Engineer: A phenylalanine stands out on the edge strand of our target, a molybdopterin-dependent oxidoreductase from Dyella. The target sequence is: MSASMLADMPHVDVTAAAHDESPSTWRGVSLVDVLLRAGVALDKPLRGRDLALFVRVTASDRYQVVFALSDLDPTLGHSQVLLVDQRNGKPLDKDGPYRLLVPGDKRPARWVRNVAFIDVVDGAAPASP

The starting 63-residue minibinder is: MTLKEILEKAEKEFKEYAKDNPDADVIIAFVGDFGLGYKRNKDGKWEPKDSEEFEKLLKKEEQ

Predicted complex (target, then binder):
Amino acid sequence: MSASMLADMPHVDVTAAAHDESPSTWRGVSLVDVLLRAGVALDKPLRGRDLALFVRVTASDRYQVVFALSDLDPTLGHSQVLLVDQRNGKPLDKDGPYRLLVPGDKRPARWVRNVAFIDVVDGAAPASP
Amino acid sequence: MTLKEILEKAEKEFKEYAKDNPDADVIIAFVGDFGLGYKRNKDGKWEPKDSEEFEKLLKKEEQ
């Protein structure tokens, strides 16, 4: 489907619903795998100053959320966050092409639609250019 | 859009984002169905982190 950096990643299906909506089956890739492909050092347990890194996700309309990198680390928080491109077997339309899914959240405030950027930022180094 | 046009658009979007967000060391920019990754090296220069498959496809379109 896509020839991007996502093409070779394992895709998973998750059944989840936001608020009182009927559950849907969502298909996508793990955010951890996306970050690994981009060169973020999640292939080893985070140590030291890397525990203060965070991931910022920005929608095309500039809506933003963040995740601590340590909450995504499989040896620490191991939170499930997906970057999905299908709902009930069909590509996302208005909310796509990519949306974030955070099935463990009680509210879908971090289910960012129309993902435009994902970046990694050092939260511990206020003046470190 | 061709793959080259997608790459050019992603590079433009990434550069604008990086200028506005100097605290970022890794940026993934999404254009259409493509996510294109960039990582700052030790010299402060950005290096693309695209897959080998994408790079092969891009070379095929260089005709």
């Amino acid at each position: 489907m896509s020839a991007s950096m996502l093409a070779d990643m394992p895709h998973v299906d998750v059944t989840a619903a936001a608020h009182d909506e009927s559950p849907s089956t969502w298909r996508g890739v793990s955010l951890v795998d996306v970050l690994l492909r981009a060169g973020v050092a999640l292939d080893k347990p985070l140590r030291g100053r890397d525990l203060a890194l965070f991931v910022r996700v920005t929608a095309s309309d500039r809506y933003q959320v963040v995740f601590a990198l340590s909450d995504l680390d499989p040896t620490l928080g191991h939170s499930q966050v997906l970057l999905v491109d299908q709902r009930n077997g069909k590509p996302l339309d208005k909310d796509g092409p990519y949306r974030l899914l955070v099935p463990g959240d009680k509210r879908p405030a971090r289910w960012v639609r129309n993902v435009a950027f994902i970046d990694v930022v050092d939260g511990a180094a206020p003046a470190s250019p | 859009m061709t793959l080259k046009e997608i790459l050019e658009k992603a590079e433009k979007e990434f550069k604008e984002y990086a200028k506005d967000n100097p605290d970022a060391d890794v940026i993934i920019a999404f254009v259409g169905d493509f996510g294109l990754g960039y990582k700052r090296n030790k010299d402060g220069k950005w290096e693309p982190k695209d897959s080998e498959e994408f790079e092969k496809l891009l070379k095929k379109e260089e005709q």

Analyst: Every structure and outcome here is a computed prediction, with no binding measured. That phenylalanine is target F117. The binder's first strand pairs with the target's through backbone hydrogen bonds, while its first helix lies against F117.

Engineer: How do the binder mutations Y17->P and A29->V look for binding?

Analyst: Poor; predicted binding deteriorates. Y17, in the first helix, hydrogen-bonds to target R56, T58 and D119. Proline keeps only the contact with target F117 and may distort the helix, while V29 on the strand merely grazes F117.

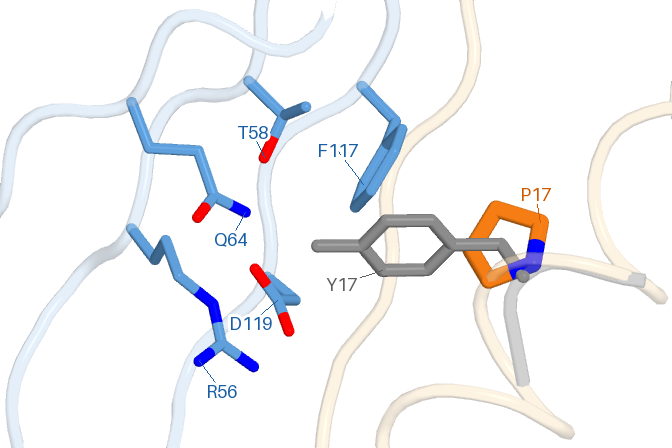
Y17->P near target R56, T58, F117 and D119, with the old side chain gray, the new one orange and target residues blue. Throughout, dashed lines are the polar contacts of just the one model drawn; only those that persist from model to model count as bonds in the text.

Engineer: Does combining A29->K, F30->L, E53->D and F54->V sacrifice binding strength?

Analyst: Yes, predicted strength is sacrificed. Binder F30, on the first strand, nestles among target L83, Y98 and V115 through I118. Leucine loses side-chain contact with A116, F117 and I118, so it may underfill this hydrophobic patch, though the other mutations could contribute.

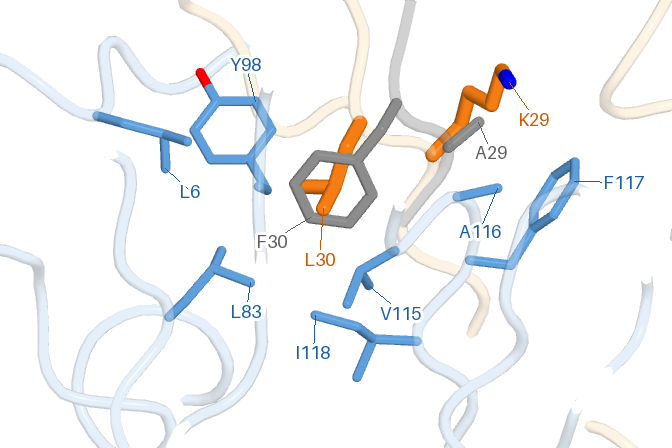
F30->L and A29->K with target L83, Y98, F117 and I118.

Engineer: How would F14->L, A24->L, S51->L and E53->R change the interaction?

Analyst: They would greatly weaken it, by prediction. In the second helix, R53 replaces a like-charge approach to target D8 with a salt bridge, but sits near positive target R37. Binder D25 also loses its backbone bond to target V120, suggesting frayed strand pairing.

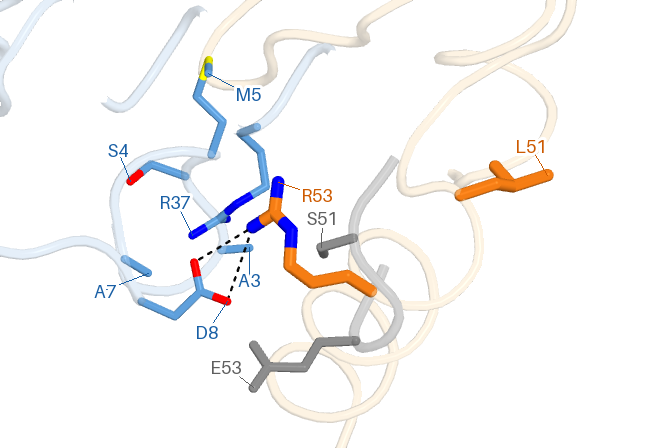
E53->R and S51->L with target D8 and R37.

Engineer: Indicate whether F30->M, D33->L, G35->L and K39->S raise, lower or preserve binding.

Analyst: They lower predicted binding sharply. M30 loses target F117, and S39 no longer reaches target G39. Both new leucines touch target Y98, but the added hydrophobic contact evidently doesn't compensate.

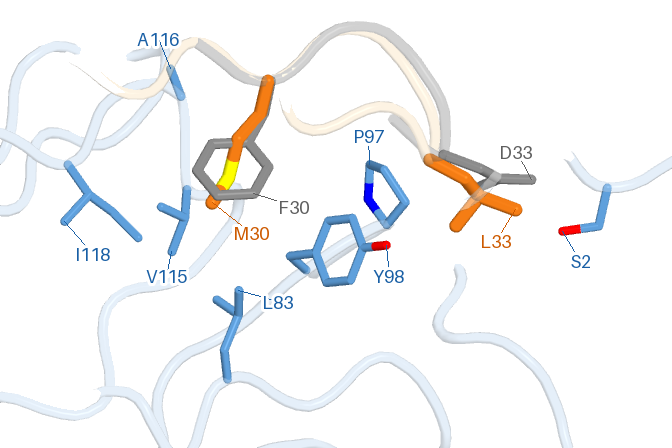
F30->M and D33->L with target L83, P97, Y98 and I118.

Engineer: How do Y17->F, D25->Q, F34->H and G35->A look?

Analyst: Promising: predicted binding improves, and this mutant becomes the baseline. F17 gives up the tyrosine's hydrogen bonds but still rests on target F117 and D119. Q25 keeps its backbone bond to target V120. On the second strand, H34 shifts from target A3 to M1, and A35 gains backbone bonds to target S4 and M5. No mutation can be credited alone.

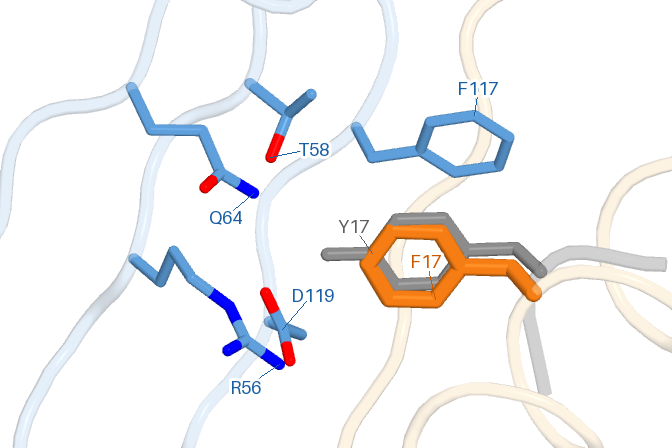
Y17->F with target R56, T58, F117 and D119.

Engineer: Do A24->S and A29->V cost any strength?

Analyst: No, predicted strength is about preserved, and the baseline stays. Loop residue S24 adds a hydrogen bond to target D119, and V29 touches target F117 as alanine does. Valine's tolerance here hints that proline causes the earlier loss.

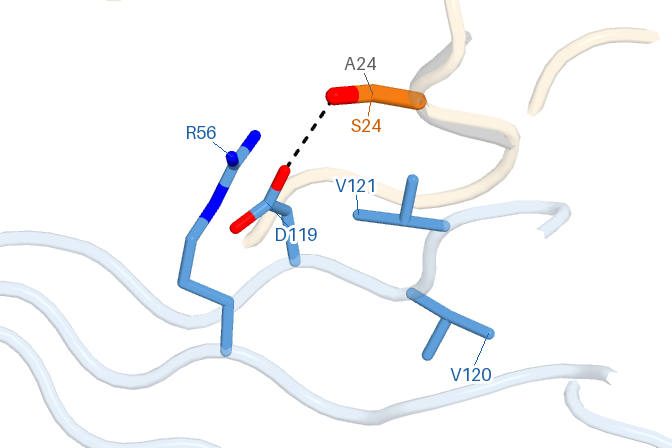
A24->S with target R56, D119 and V120.

Engineer: What would E13->V and F30->Q do to the interaction?

Analyst: They would weaken it in the model. Polar Q30 keeps its backbone bond to target A116 but loses target L83, V115, F117 and I118, probably a poor trade on a greasy surface. Shorter V13, in the first helix, hardly reaches target F117.

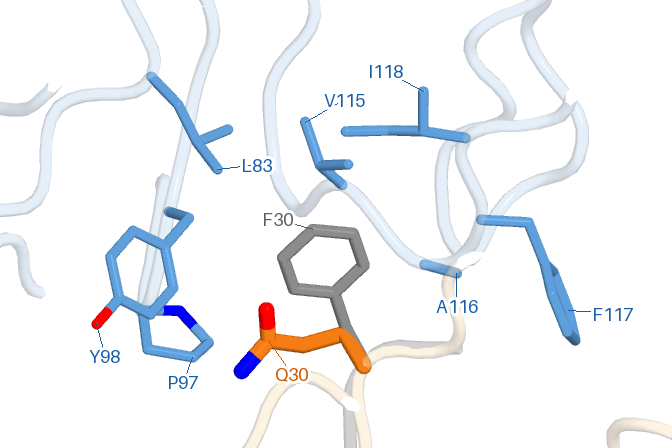
F30->Q with target L83, Y98, V115 and I118.

Engineer: Do D23->N and D33->E raise, lower or preserve binding?

Analyst: They roughly preserve predicted binding, so the baseline stands. These loop residues keep their backbone bonds, N23 to target D122 and E33 to target Y98, although E33 drops one to target A3. Bonds made through the backbone can often survive such conservative swaps.

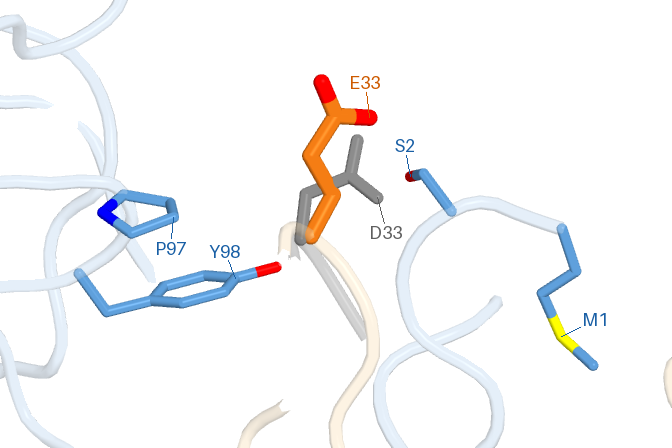
D33->E with target S2, P97 and Y98.

Engineer: What is the outlook for F17->L, N21->H, A24->I and V26->E?

Analyst: Very poor; predicted binding collapses, and the model can't place the binder reliably. In the baseline, binder N21 hydrogen-bonds to target R56, and V26 sits against target V40 and V120. A charge between those valines is plausibly costly, but there are no new contacts to judge by.

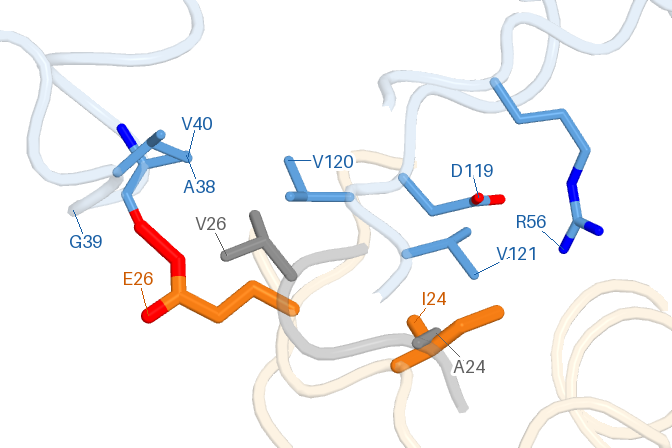
V26->E and A24->I with target V40, D119 and V120.

Engineer: Do I28->M and A35->S sacrifice strength?

Analyst: Yes, predicted strength falls. M28, on the first strand, keeps isoleucine's contacts with target M5, A38 and I118 and adds target V34. S35, however, loses the backbone bonds to target S4 and M5. Either that loss or methionine's flexibility could be responsible.

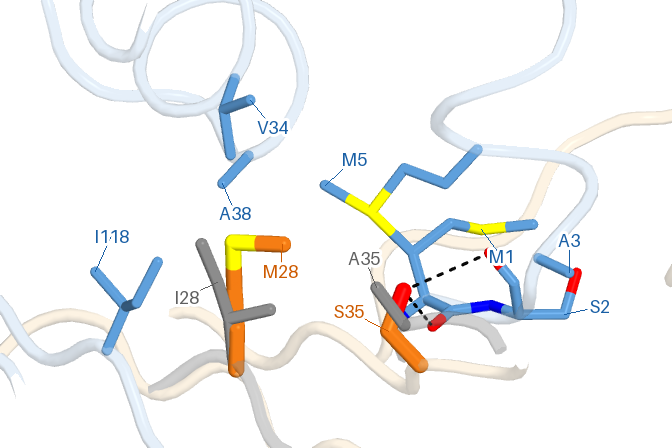
I28->M and A35->S with target M5, V34, A38 and I118.

Engineer: How would L3->Q, V26->T, H34->F and K49->I change things?

Analyst: They would weaken the modelled interaction. T26 resembles valine in shape and stays paired with target V120, but loses target V40, suggesting that a hydroxyl suits this spot poorly. F34 moves to target A3 and S4, and I49 touches target A38 as lysine does.

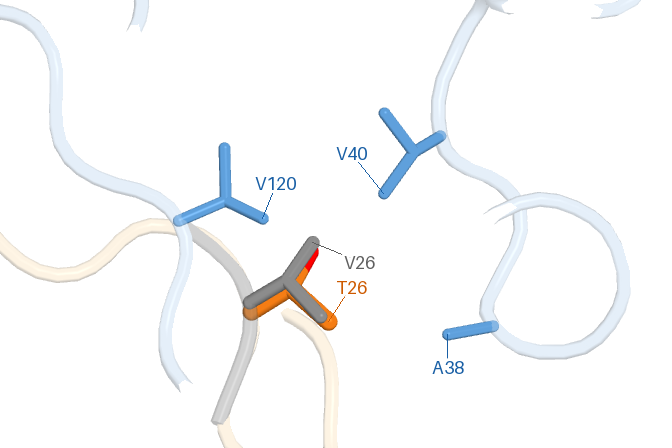
V26->T with target A38, V40 and V120.

Engineer: Which way do Q25->E, V26->E, A29->Q and K49->G move binding?

Analyst: They lower it steeply in the prediction. E26 keeps its backbone bond but loses side-chain contact with target V40 and V120, while E25 brings negative charge near target D122. G49 lets go of target A38. Acids seem ill suited to this end of the strand.

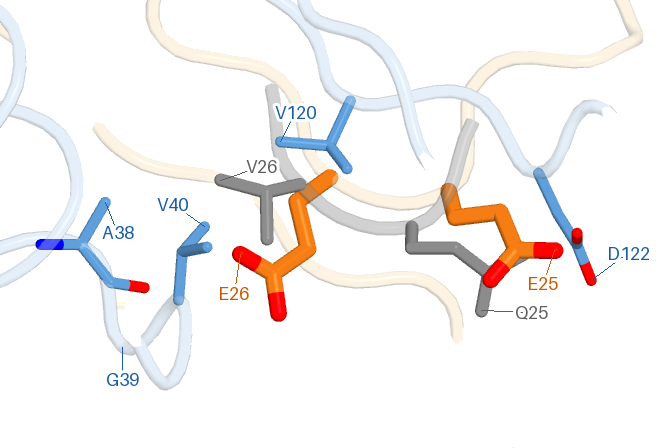
V26->E and Q25->E with target V40, V120 and D122.

Engineer: How do L36->F and G37->V look for binding?

Analyst: Unremarkable, with predicted binding about unchanged and the baseline retained. On the second strand, F36 gains a backbone bond to target M1, and V37 touches target M1 and A38. Binder K39 trades its packing against target G39 for a hydrogen bond. The additions bring no evident benefit.

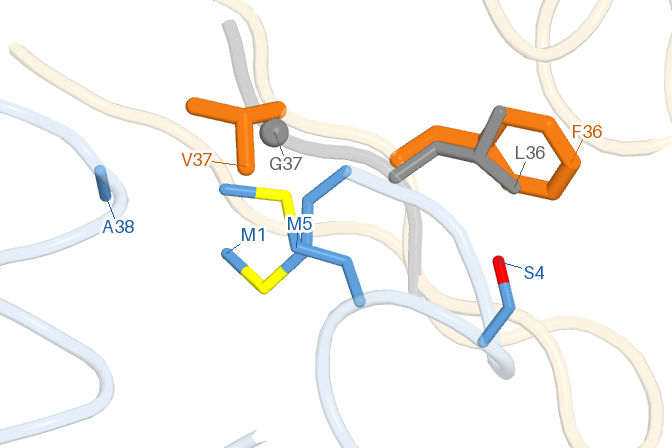
G37->V and L36->F with target M1, M5 and A38.

Engineer: Do G32->I and L57->T give up strength?

Analyst: Yes, a great deal of predicted strength. I32, like glycine, only brushes target P97, and T57 in the second helix loses target M1. Binder E13 and K39 also lose contacts. These changes explain little; perhaps the loop needs glycine's flexibility, or the fold needs L57.

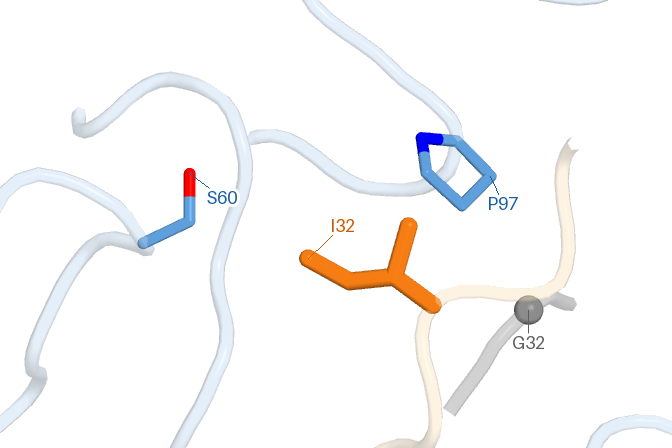
G32->I with target S60 and P97.

Engineer: How would H34->L and K49->F affect the interaction?

Analyst: They are expected to weaken it. Loop residue F49 adds target M5 and R37 to its contact with A38, and L34 moves from target M1 to A3 and S4. Yet binder E13 loses target F117 and K39 loses target G39, so the bulk may shift the binder unhelpfully.

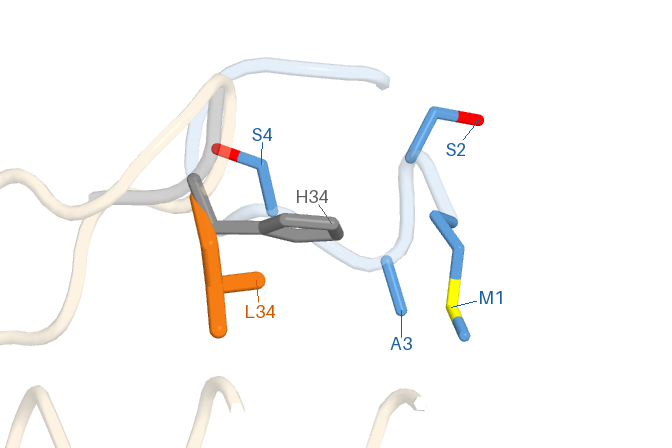
H34->L with target M1, A3 and S4.

Engineer: Do I27->M, F30->Q, K39->R and S51->V raise, lower or preserve binding?

Analyst: They lower predicted binding drastically, leaving no dependable placement. The mutant removes the ring of binder F30 and the hydroxyl of S51, which in the baseline bonds to the backbone of target S4. Q30 is again suspect, though its share is unknown.

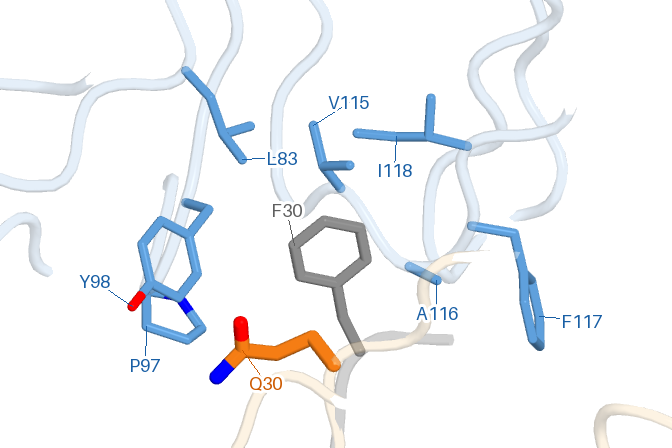
F30->Q with target L83, Y98, F117 and I118.

Engineer: And how do D23->N and F54->Y look?

Analyst: Promising: predicted binding improves, and both are carried forward. N23 keeps the backbone bond to target D122 while removing a negative charge beside it. Y54, in the second helix, leaves target S4 and just skims S2 and M5, and binder K39 gains a hydrogen bond to the target G39 backbone. D23->N also appears in an earlier neutral mutant, so the source of the gain is uncertain.

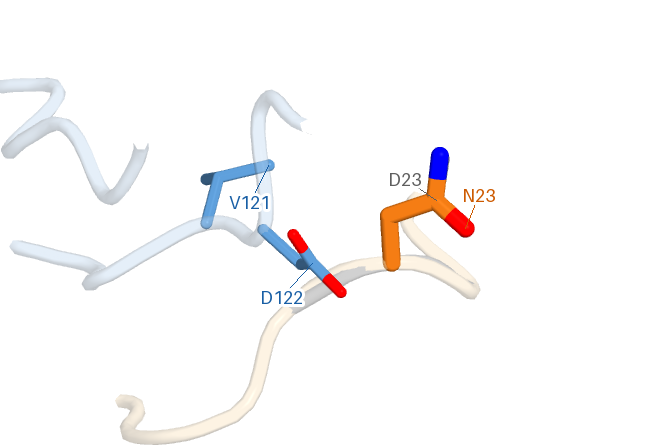
D23->N with target V121 and D122.

Engineer: Which design comes out best overall?

Analyst: That last mutant, which differs from the start by Y17->F, D23->N, D25->Q, F34->H, G35->A and F54->Y and has a confidently predicted interface: MTLKEILEKAEKEFKEFAKDNPNAQVIIAFVGDHALGYKRNKDGKWEPKDSEEYEKLLKKEEQ

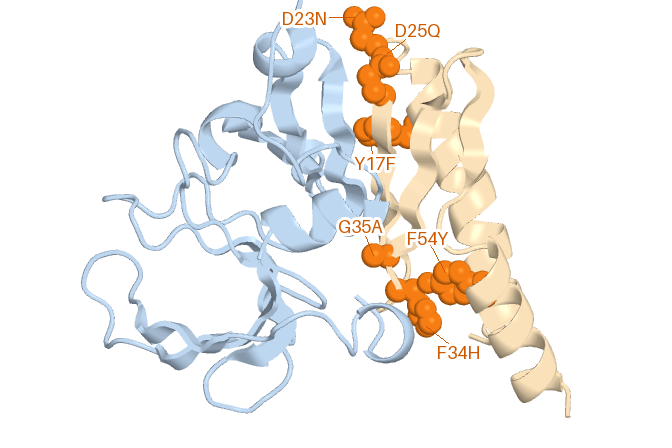
The final complex, with the target pale blue, the binder pale orange and side chains that differ from the start as orange spheres.

Engineer: So what does this target want from a binder?

Analyst: The predictions favor a strand whose backbone pairs with target A116, I118 and V120, with the preceding loop bonded to D122. Its side chains should be hydrophobic: binder V26 against target V40 and V120, I28 against target A38 and I118, and F30 filling the patch around target L83 and Y98. Every mutant that replaces one of these fares worse, though always alongside other mutations.

Around that core, the predictions favor an aromatic ring at binder position 17 and the long side chain of E13 against target F117, with N21 bonded to target R56. The best design also has neutral amides at 23 and 25 near target D122, alanine at 35, and a salt bridge from binder D50 to target R37.

They argue against polar side chains at binder positions 26 and 30, proline in the first helix and, more tentatively, an acid at 25 or bulk at 32. Extra contacts at the rim seldom help, especially when the central ones slip.